The target is the DnaK suppressor protein of Rhizobium, or possibly one domain of it. The site is a stretch of helix together with the loops that follow it, and the binder is a nanobody of 123 residues.

Target sequence: MSEKMENRLKTLRADLQRRVSAIDADLAAALDPDSEDRVTQLENDQVLMEMRKEAREQIISIDAALERLNHGSFGRCVRCLDPIDPGRLEAIPYTPYCVTCARLAG

Starting nanobody: EVQLVESGGRLVRTGGSLRLSCAASGFTFSGNTMGWFRQAPGKEREVVAAINASGSNTWHADFVKGRFTISRDNAKNTVYLQMNSLKPEDTAVYYCAAVVARPGPDAAGLYYWGQGTQVTVSS

Co-folded model of the target and the binder:
């Protein structure tokens, strides 16, 4: 069971890392200095930067969840110690919180 | 700065008892979950027990259940591990840990570790 969850987290992490790398490549593309589309390109870059930030934050949370698996503490809320509902872990496998503590943090 | 200082580790005989203490400073102790971890030679660090901020809820790993009890005294900024019915396989360096929350609903907590205290259980 923990091996299946570990593999799922690693797969999700790899997918997110590929997205970050693709976004980095798109952001590194040279701007066309003569383009009438310069404003549109800058607006697209802002969207890409937000997507990258979200992906990087999820990677950090996944790495923390992998640490919890390694230490044997996965599946319990890090704040209240109650078991995290299995349905919540199915939906958000890297969550450190039960639904109650997530609402209080957020 | 966060500081966690474990004490109480020593040599004890099989079947003996030992109480570990962890003095904490540099953060709001009463607001954070605390834990005990251990690392035997050649093994990965593993969680032994955890206790929530108020002390109202605790968790113990199956391999120590019924033998070890985590507790805390928030007035003294101290967490304890009472270890009974000790076995040679309990021999390890025991670490106190704090999990300090980060802002955000899904943000991972940050782990802070003490230096560890050696527990040795002889046959």
């Amino acid at each position: 069971m923990s091996e299946k969850m570990e593999n799922r987290l690693k797969t999700l992490r790899a997918d997110l890392q590929r997205r970050v790398s693709a976004i980095d490549a798109d952001l590194a593309a040279a701007l066309d200095p003569d383009s009438e589309d310069r404003v549109t390109q800058l607006e697209n870059d802002q969207v890409l930067m937000e997507m990258r930030k979200e992906a990087r934050e999820q990677i950090i949370s996944i790495d923390a969840a992998l640490e919890r698996l390694n230490h044997g503490s996965f599946g319990r809320c890090v704040r209240c110690l109650d078991p995290i509902d299995p349905g919540r872990l199915e939906a958000i496998p890297y969550t450190p919180y039960c639904v109650t503590c997530a609402r209080l943090a957020g | 700065e966060v500081q966690l200082v474990e004490s109480g580790g020593r040599l004890v005989r099989t079947g003996g008892s030992l109480r570990l203490s962890c003095a904490a400073s540099g953060f709001t102790f009463s607001g954070n979950t605390m834990g005990w971890f251990r690392q035997a030679p050649g093994k990965e660090r593993e969680v032994v027990a955890a206790i929530n901020a108020s002390g109202s809820n605790t968790w113990h790993a199956d391999f120590v259940k019924g033998r070890f009890t985590i507790s805390r005294d928030n007035a003294k900024n101290t967490v304890y591990l009472q270890m009974n019915s000790l076995k040679p396989e309990d021999t390890a360096v025991y670490y106190c840990a704090a999990v300090v929350a980060r802002p955000g609903p899904d943000a991972a907590g940050l782990y802070y570790w003490g230096q560890g205290t050696q527990v040795t259980v002889s046959s």

All structures and outcomes here are model predictions, and none has been tested in the laboratory. Residues are numbered sequentially along each chain, without an antibody numbering scheme.

At the start, the nanobody uses its framework as well as its three CDR loops. Framework residues F37 and W113 lie against target H71, and E44 hydrogen-bonds to target N70. Binder V47 makes a backbone-to-backbone hydrogen bond with target H71 and rests on the adjacent G72 and S73. In CDR1, T33 bonds to the backbone of target V78 and R79. CDR2 covers target R76 and C80 to D82, while CDR3 reaches target V78 and S61. Each mutant is made from the best design so far, called the working design, and is compared with it.

The first mutant is A101V, in CDR3, where the alanine only grazes target R79 and Y97. In the model, A101V appears to leave the nanobody no better or worse at binding, so it is not kept. The valine settles against target Y97, and the backbone of binder R102 bonds to that tyrosine, but binder N52 loses touch with target C80. The gains and the loss may offset each other.

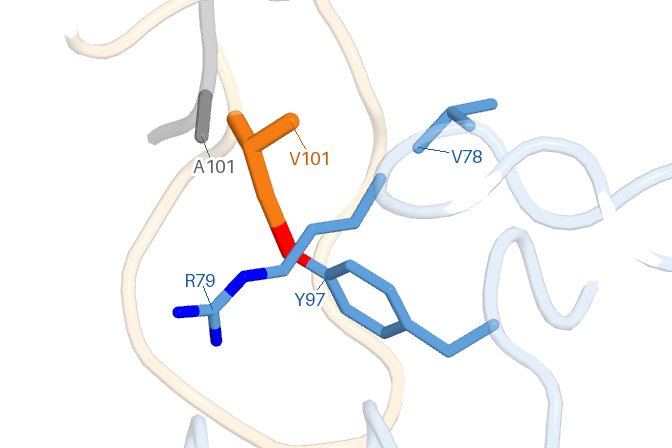
A101V is shown with the old side chain in gray, the new one in orange, and target V78, R79 and Y97 in blue. Throughout, dashed lines are the polar contacts of just the one model drawn; some don't hold up in repeat predictions, and the text doesn't count them.

N52W/W59D/G104Y alters two loops. In CDR2, N52 lies against target C80 and L81, and W59 against target R76. In CDR3, G104 brushes target Y97 and A105. This mutant's predicted hold on the target is weaker than the working design's, and it is dropped. It cannot be placed reliably on the target, so its contacts are unknown. Added bulk or the loss of the tryptophan's flat face could be responsible, but no substitution can be singled out.

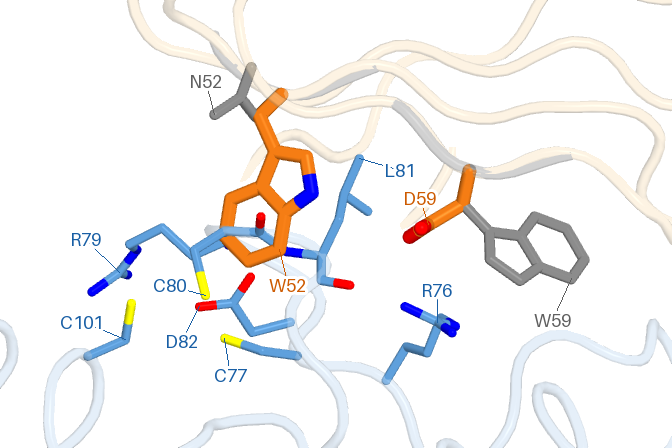
N52W and W59D are overlaid on the earlier pose, near target R76, C80, L81 and D82.

D106V replaces a CDR3 aspartate whose backbone hydrogen-bonds to target S61. Modelled engagement of the target is reduced, and the aspartate stays. No dependable pose emerges. A backbone bond does not require a particular side chain, but valine branches close to the backbone and may disfavor the shape this loop needs.

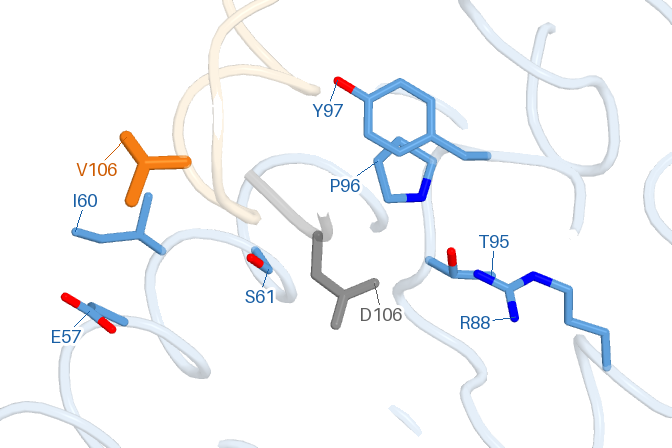
D106V is overlaid on the earlier pose, near target E57, I60, S61, P96 and Y97.

N52W on its own enlarges the asparagine lying against target C80 and L81. With it in place, predicted binding falls, and the mutant is set aside. Its position on the target is uncertain, though a tryptophan may simply be too large here. This substitution could account for the triple mutant's decline, which does not show that the other two were harmless.

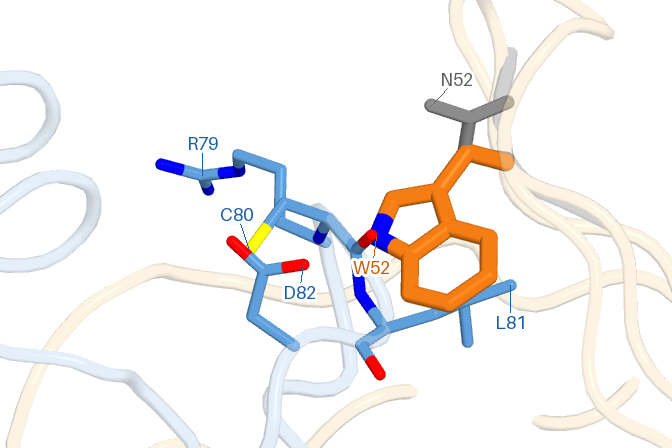
N52W is overlaid on the earlier pose, beside target R79, C80, L81 and D82.

V99L lengthens a CDR3 side chain that rests on target V78. Carrying V99L, the modelled complex appears about as stable as the working design, which keeps its valine. Leucine meets the same target residue, while binder V47 gains contact with target H71 and binder Y111 with target R68. Either aliphatic side chain seems to cover this hydrophobic spot adequately.

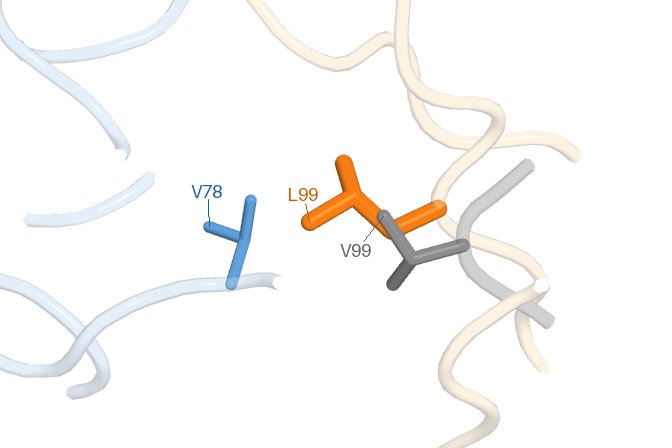
V99L is shown beside target V78.

N52L swaps the asparagine next to target C80 and L81 for a nonpolar residue of similar size. In the model, it appears to leave the nanobody worse at binding, and it is not kept. There is no trustworthy pose to inspect. Since leucine and tryptophan both do poorly, the position may prefer a compact polar side chain, even beside a target leucine.

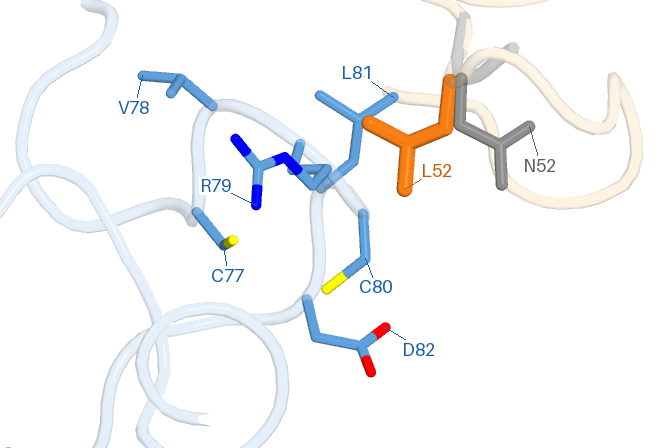
N52L is overlaid on the earlier pose, along target residues C77 to D82.

P105F replaces a CDR3 proline in glancing contact with target Y97, A102, A105 and G106. The mutant's association with the target is predicted to be weaker, so the working design stands. Its binding geometry is unresolved. The phenyl ring may be hard to fit so close to the end of the target chain.

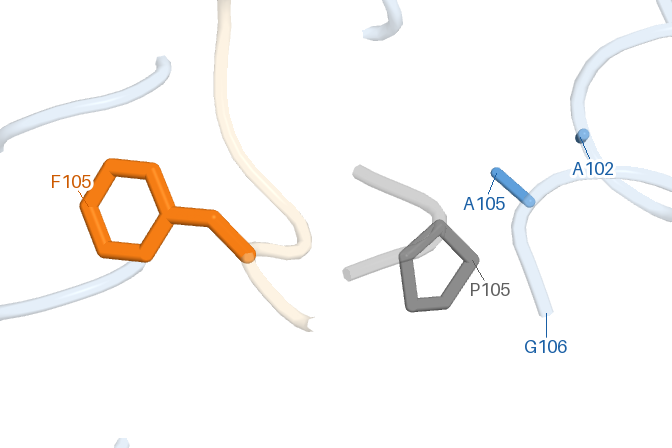
P105F is overlaid on the earlier pose, near target A102, A105 and G106.

Y111H changes a CDR3 tyrosine that at this stage only skims target R68 and S73. Computed engagement is comparable to that of the working design, and the tyrosine stays. The histidine just reaches target E67, and binder N52 loses contact with target C80. Exchanging one lightly engaged ring for another plausibly changes little.

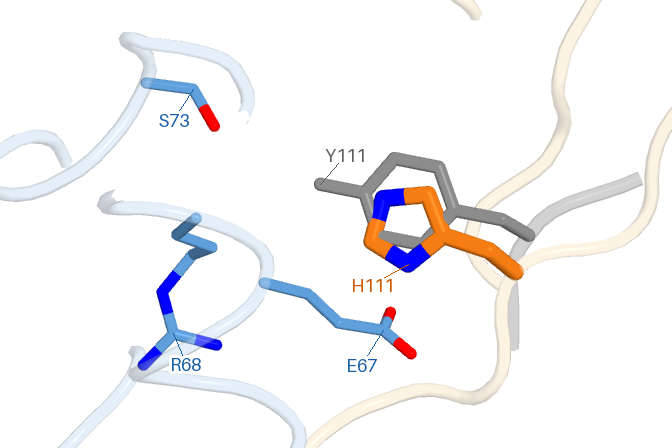
Y111H is shown with target E67, R68 and S73.

N57S/P105A/G109A touches CDR2 and CDR3. Binder N57 hydrogen-bonds to target D82 and the backbone of target C80, P105 makes the glancing contacts already described, and G109 has no stable partner. With these substitutions in place, predicted binding rises, and this mutant becomes the working design.

Binder A109 now sits against target V78. S57 merely brushes target C80 and L81, binder A105 has no lasting contact, and N52 parts from target C80. The design thus improves while giving up hydrogen bonds. The new methyl group at 109 may bury hydrophobic surface, and removing the proline may let CDR3 settle differently, but this mutant cannot separate those effects.

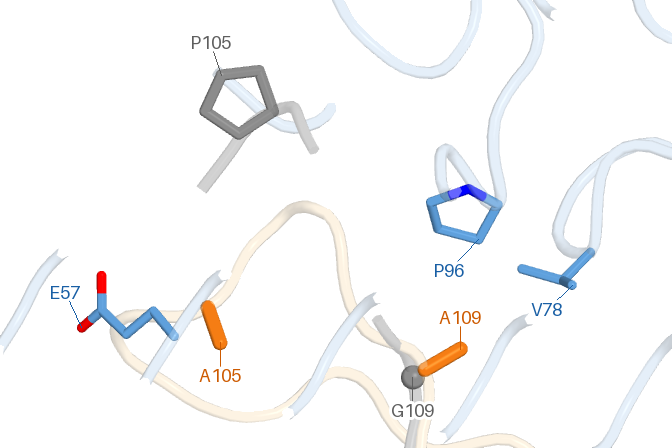
P105A and G109A are shown near target E57, V78 and P96, with the old binder overlaid on the new pose.

D106Y replaces an aspartate that, in the new working design, only grazes target P96 and Y97. Carrying D106Y, the modelled complex appears more stable, and the substitution is carried forward. The tyrosine hydrogen-bonds to target E54 and lies against target E54, E57, Q58 and Y94. Binder A107 gains a backbone bond to target S61 and contact with target Y97, and binder Y111 meets target R68.

Tyrosine probably suits this patch because its ring can cover the carbon portions of polar side chains while its hydroxyl remains available for bonding. It also removes a negative charge near two target glutamates. Valine removed that charge too, in the earlier background, so reach and shape probably matter as well.

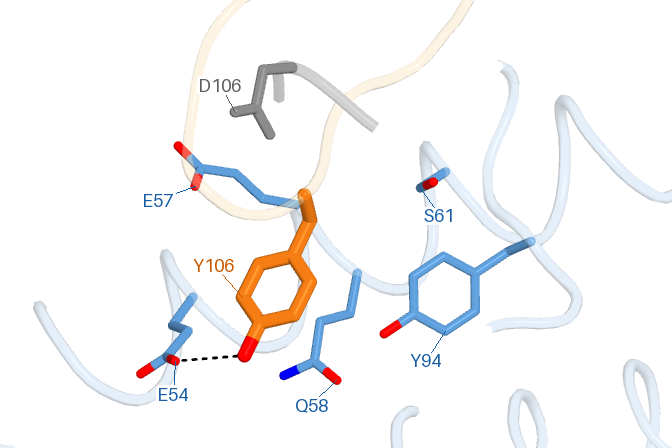
D106Y is shown with target E54, E57, Q58, S61 and Y94, with the old binder overlaid on the new pose.

S57N restores the asparagine where serine lightly touches target C80 and L81. In the model, the nanobody appears to bind about as well as before, so serine remains. The bonds to target D82 and the C80 backbone return, binder T33 bonds to the backbone of target R79, and N52 meets target L81. Surface hydrogen bonds often gain little because they replace bonds to water. The result also suggests that the earlier gain came from the P105A/G109A pair.

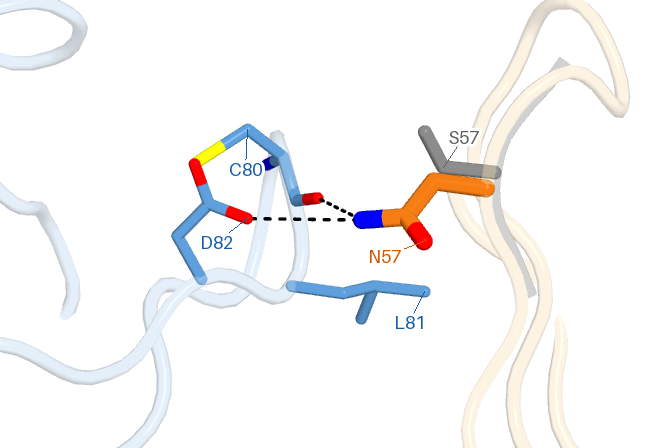
S57N is shown with target C80, L81 and D82.

A101Y/Y106M/A107F changes three CDR3 residues. A101 grazes target Y97, Y106 occupies the patch around target E54, and A107 bonds through its backbone to target S61 while resting on target P96 and Y97. The predicted hold on the target is far weaker, and the mutant is dropped.

Y101 bonds to the backbone of target V78 and contacts target V78, R79 and Y97. However, M106 finds no stable partner, F107 scarcely reaches target S61, and binder A108 and A109 lose target S61 and V78 respectively. The gains at 101 seem unable to pay for loosening residues 106 to 109, though any of the substitutions could have caused that loosening.

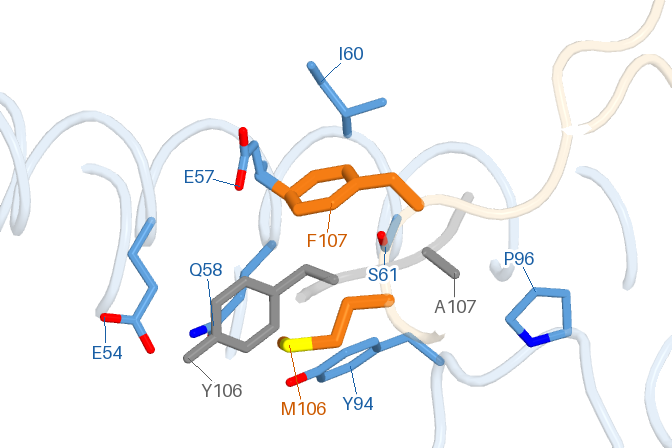
Y106M and A107F are shown with target E54, E57, Q58, S61, Y94 and P96.

A107H changes only the alanine that meets target S61, P96 and Y97. Modelled engagement is much the same, and alanine is retained. Histidine preserves the backbone bond and both packing contacts, and it extends to target A102 and A105. There appears to be room for a larger side chain here, but little to gain from one.

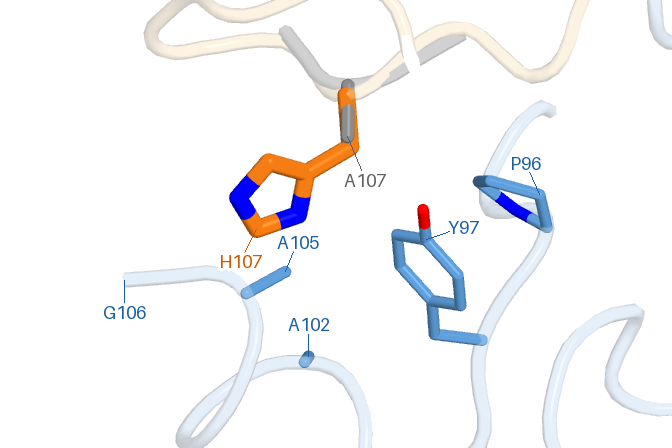
A107H is shown with target P96, Y97, A102, A105 and G106.

V100S alters a CDR3 valine that has no persistent contact with the target. With V100S in place, predicted binding stays level, and the working design is unchanged. Serine finds no partner either. Elsewhere, binder T33 and E44 gain contacts with target R79 and N70, while Y111 loses target R68. The side chain at 100 probably contributes little to the interface.

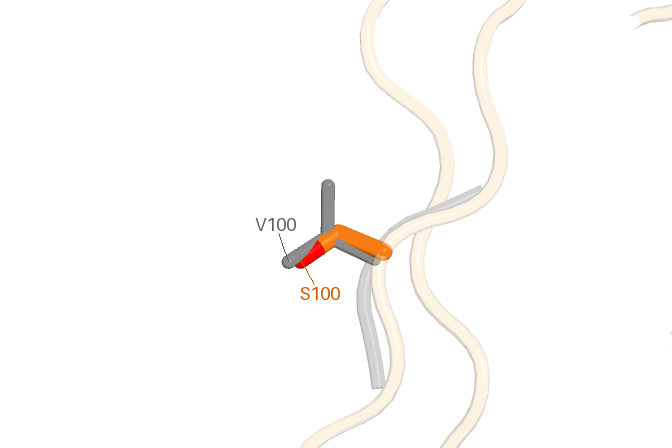
V100S is shown with no target residue close enough to draw.

A101V is now made in the current working design, where the alanine still only brushes target Y97. Carrying it, the modelled complex appears more stable, and A101V joins the working design. Valine presses against the ring of target Y97, a natural hydrophobic pairing. It did so in the starting design too, without benefit, so that contact alone does not explain the difference. The intervening changes in CDR3 may have made it more useful.

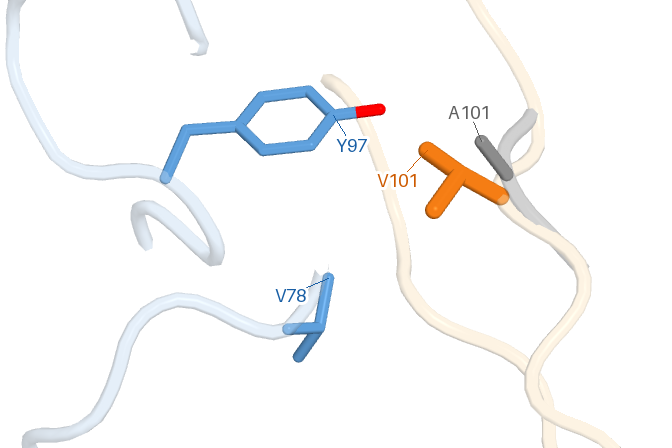
A101V is shown with target V78 and Y97.

Y111D replaces a tyrosine that by now lies against target E67, R68 and H71 and hydrogen-bonds to target S73. In the model, it appears to leave the nanobody far worse at binding, and it is discarded. Aspartate holds no stable contact, and the pose shifts. Binder A108 picks up target R68, V78 and P96, while Y106 loses target E54 and E57. A short, charged side chain probably cannot fill the ring's space, and target E67 may repel it despite the neighboring arginine.

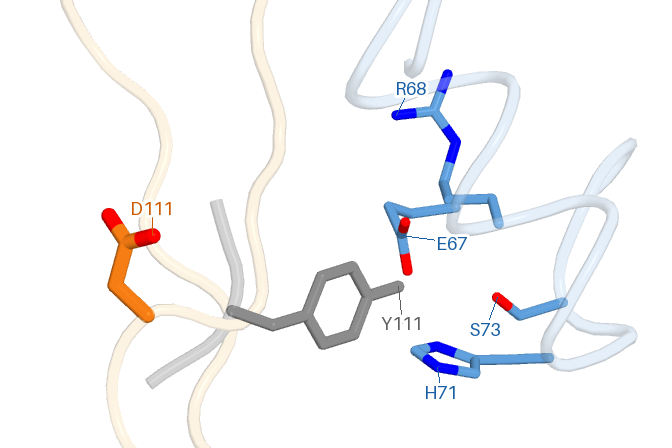
Y111D is shown with target E67, R68, H71 and S73.

S57A removes the hydroxyl from the serine skimming target C80 and L81. The mutant's association is predicted to be about as strong as the working design's, so serine stays. Alanine makes the same faint contacts. With asparagine, serine and alanine faring alike, this position seems tolerant of small residues.

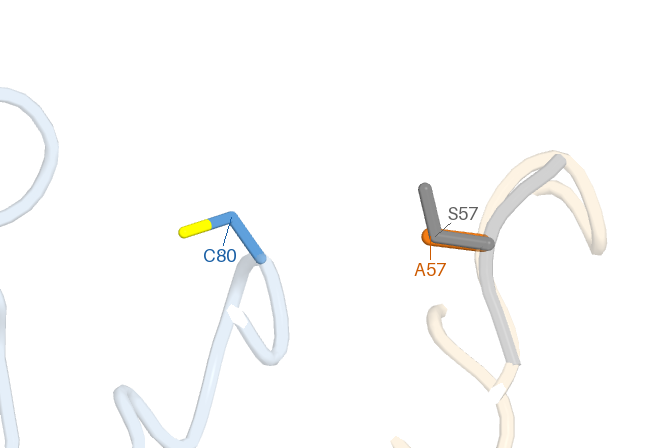
S57A is shown beside target C80.

S54D puts a charge on a CDR2 position that has no regular partner on the target. Computed engagement is comparable, and the substitution is not adopted. Aspartate also stays clear of the target, presumably leaving its charge in water.

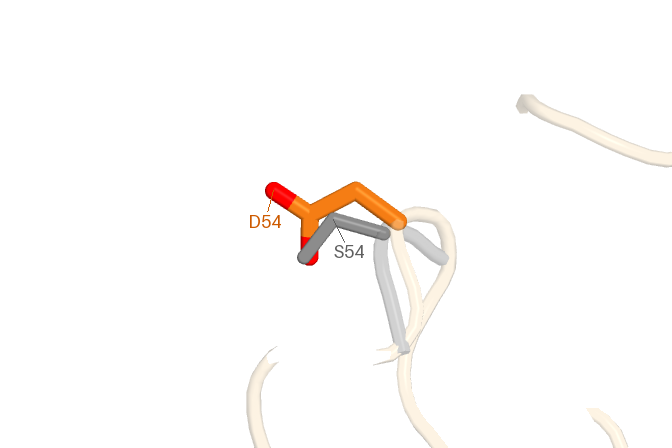
S54D is shown with no target residue near enough to include.

S57N/A107G/A109G changes the serine beside target C80 and L81, the alanine that meets target S61 and P96, and the alanine resting on target V78. With these in place, predicted binding falls sharply, and the mutant is not kept. N57 regains its hydrogen bonds, but G107 only brushes target S61, P96 and Y97, and G109 just reaches target A64. A backbone bond to target S61 now comes from binder Y106, and Y111 loses target R68.

Because S57N alone made little difference earlier, the glycines are the likelier cause, singly or together. Each removes a methyl group from the interface and makes the loop more flexible, which can raise the cost of holding it in place.

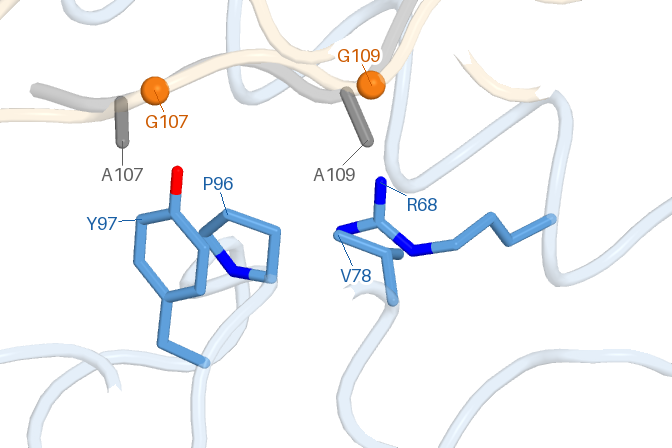
A107G and A109G are shown with target R68, V78, P96 and Y97.

The best design overall carries N57S/A101V/P105A/D106Y/G109A. It is predicted to bind far better than the starting nanobody, and its interface is modelled with confidence.

Final nanobody: EVQLVESGGRLVRTGGSLRLSCAASGFTFSGNTMGWFRQAPGKEREVVAAINASGSSTWHADFVKGRFTISRDNAKNTVYLQMNSLKPEDTAVYYCAAVVVRPGAYAAALYYWGQGTQVTVSS

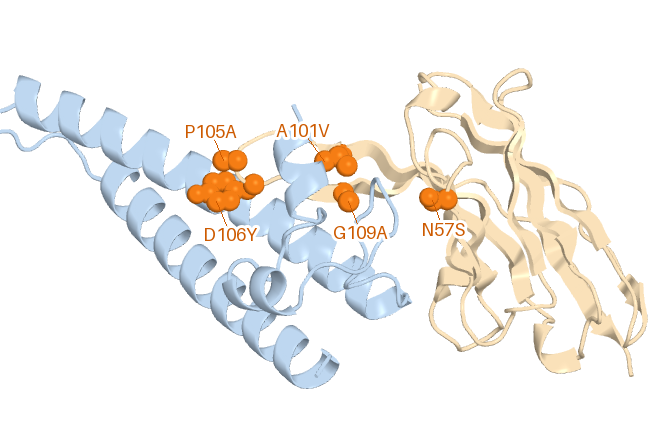
The whole final complex is shown with the target in pale blue, the binder in pale orange, and side chains that differ from the start as orange spheres.

The predictions favor a binder whose CDR3 lies closely along the target's helix and neighboring loops. They favor tyrosine at binder position 106, for target E54, E57, Q58 and Y94, and at 111, for target E67, R68, H71 and S73. In both places it offers a broad ring and a hydrogen bond. Between them, alanine suits 107, where histidine is also tolerated, and 109, against target V78. Modest aliphatic residues complete the loop's contacts, with valine or leucine at 99 on target V78 and valine at 101 on target Y97.

The favored design also keeps framework residues F37, E44, V47 and W113 around target N70 to S73, T33 on the backbone of target V78, and A50 and W59 against target L81 and R76, although none of these was varied alone. Binder position 52 does best with its small polar asparagine, while 54, 57 and 100 are indifferent to the substitutions tried. The predictions argue against leucine or tryptophan at 52, phenylalanine at 105, valine at 106, aspartate at 111, and paired glycines at 107 and 109. Extra contacts elsewhere do not appear to compensate when binder residues 106 to 111 lose their fit.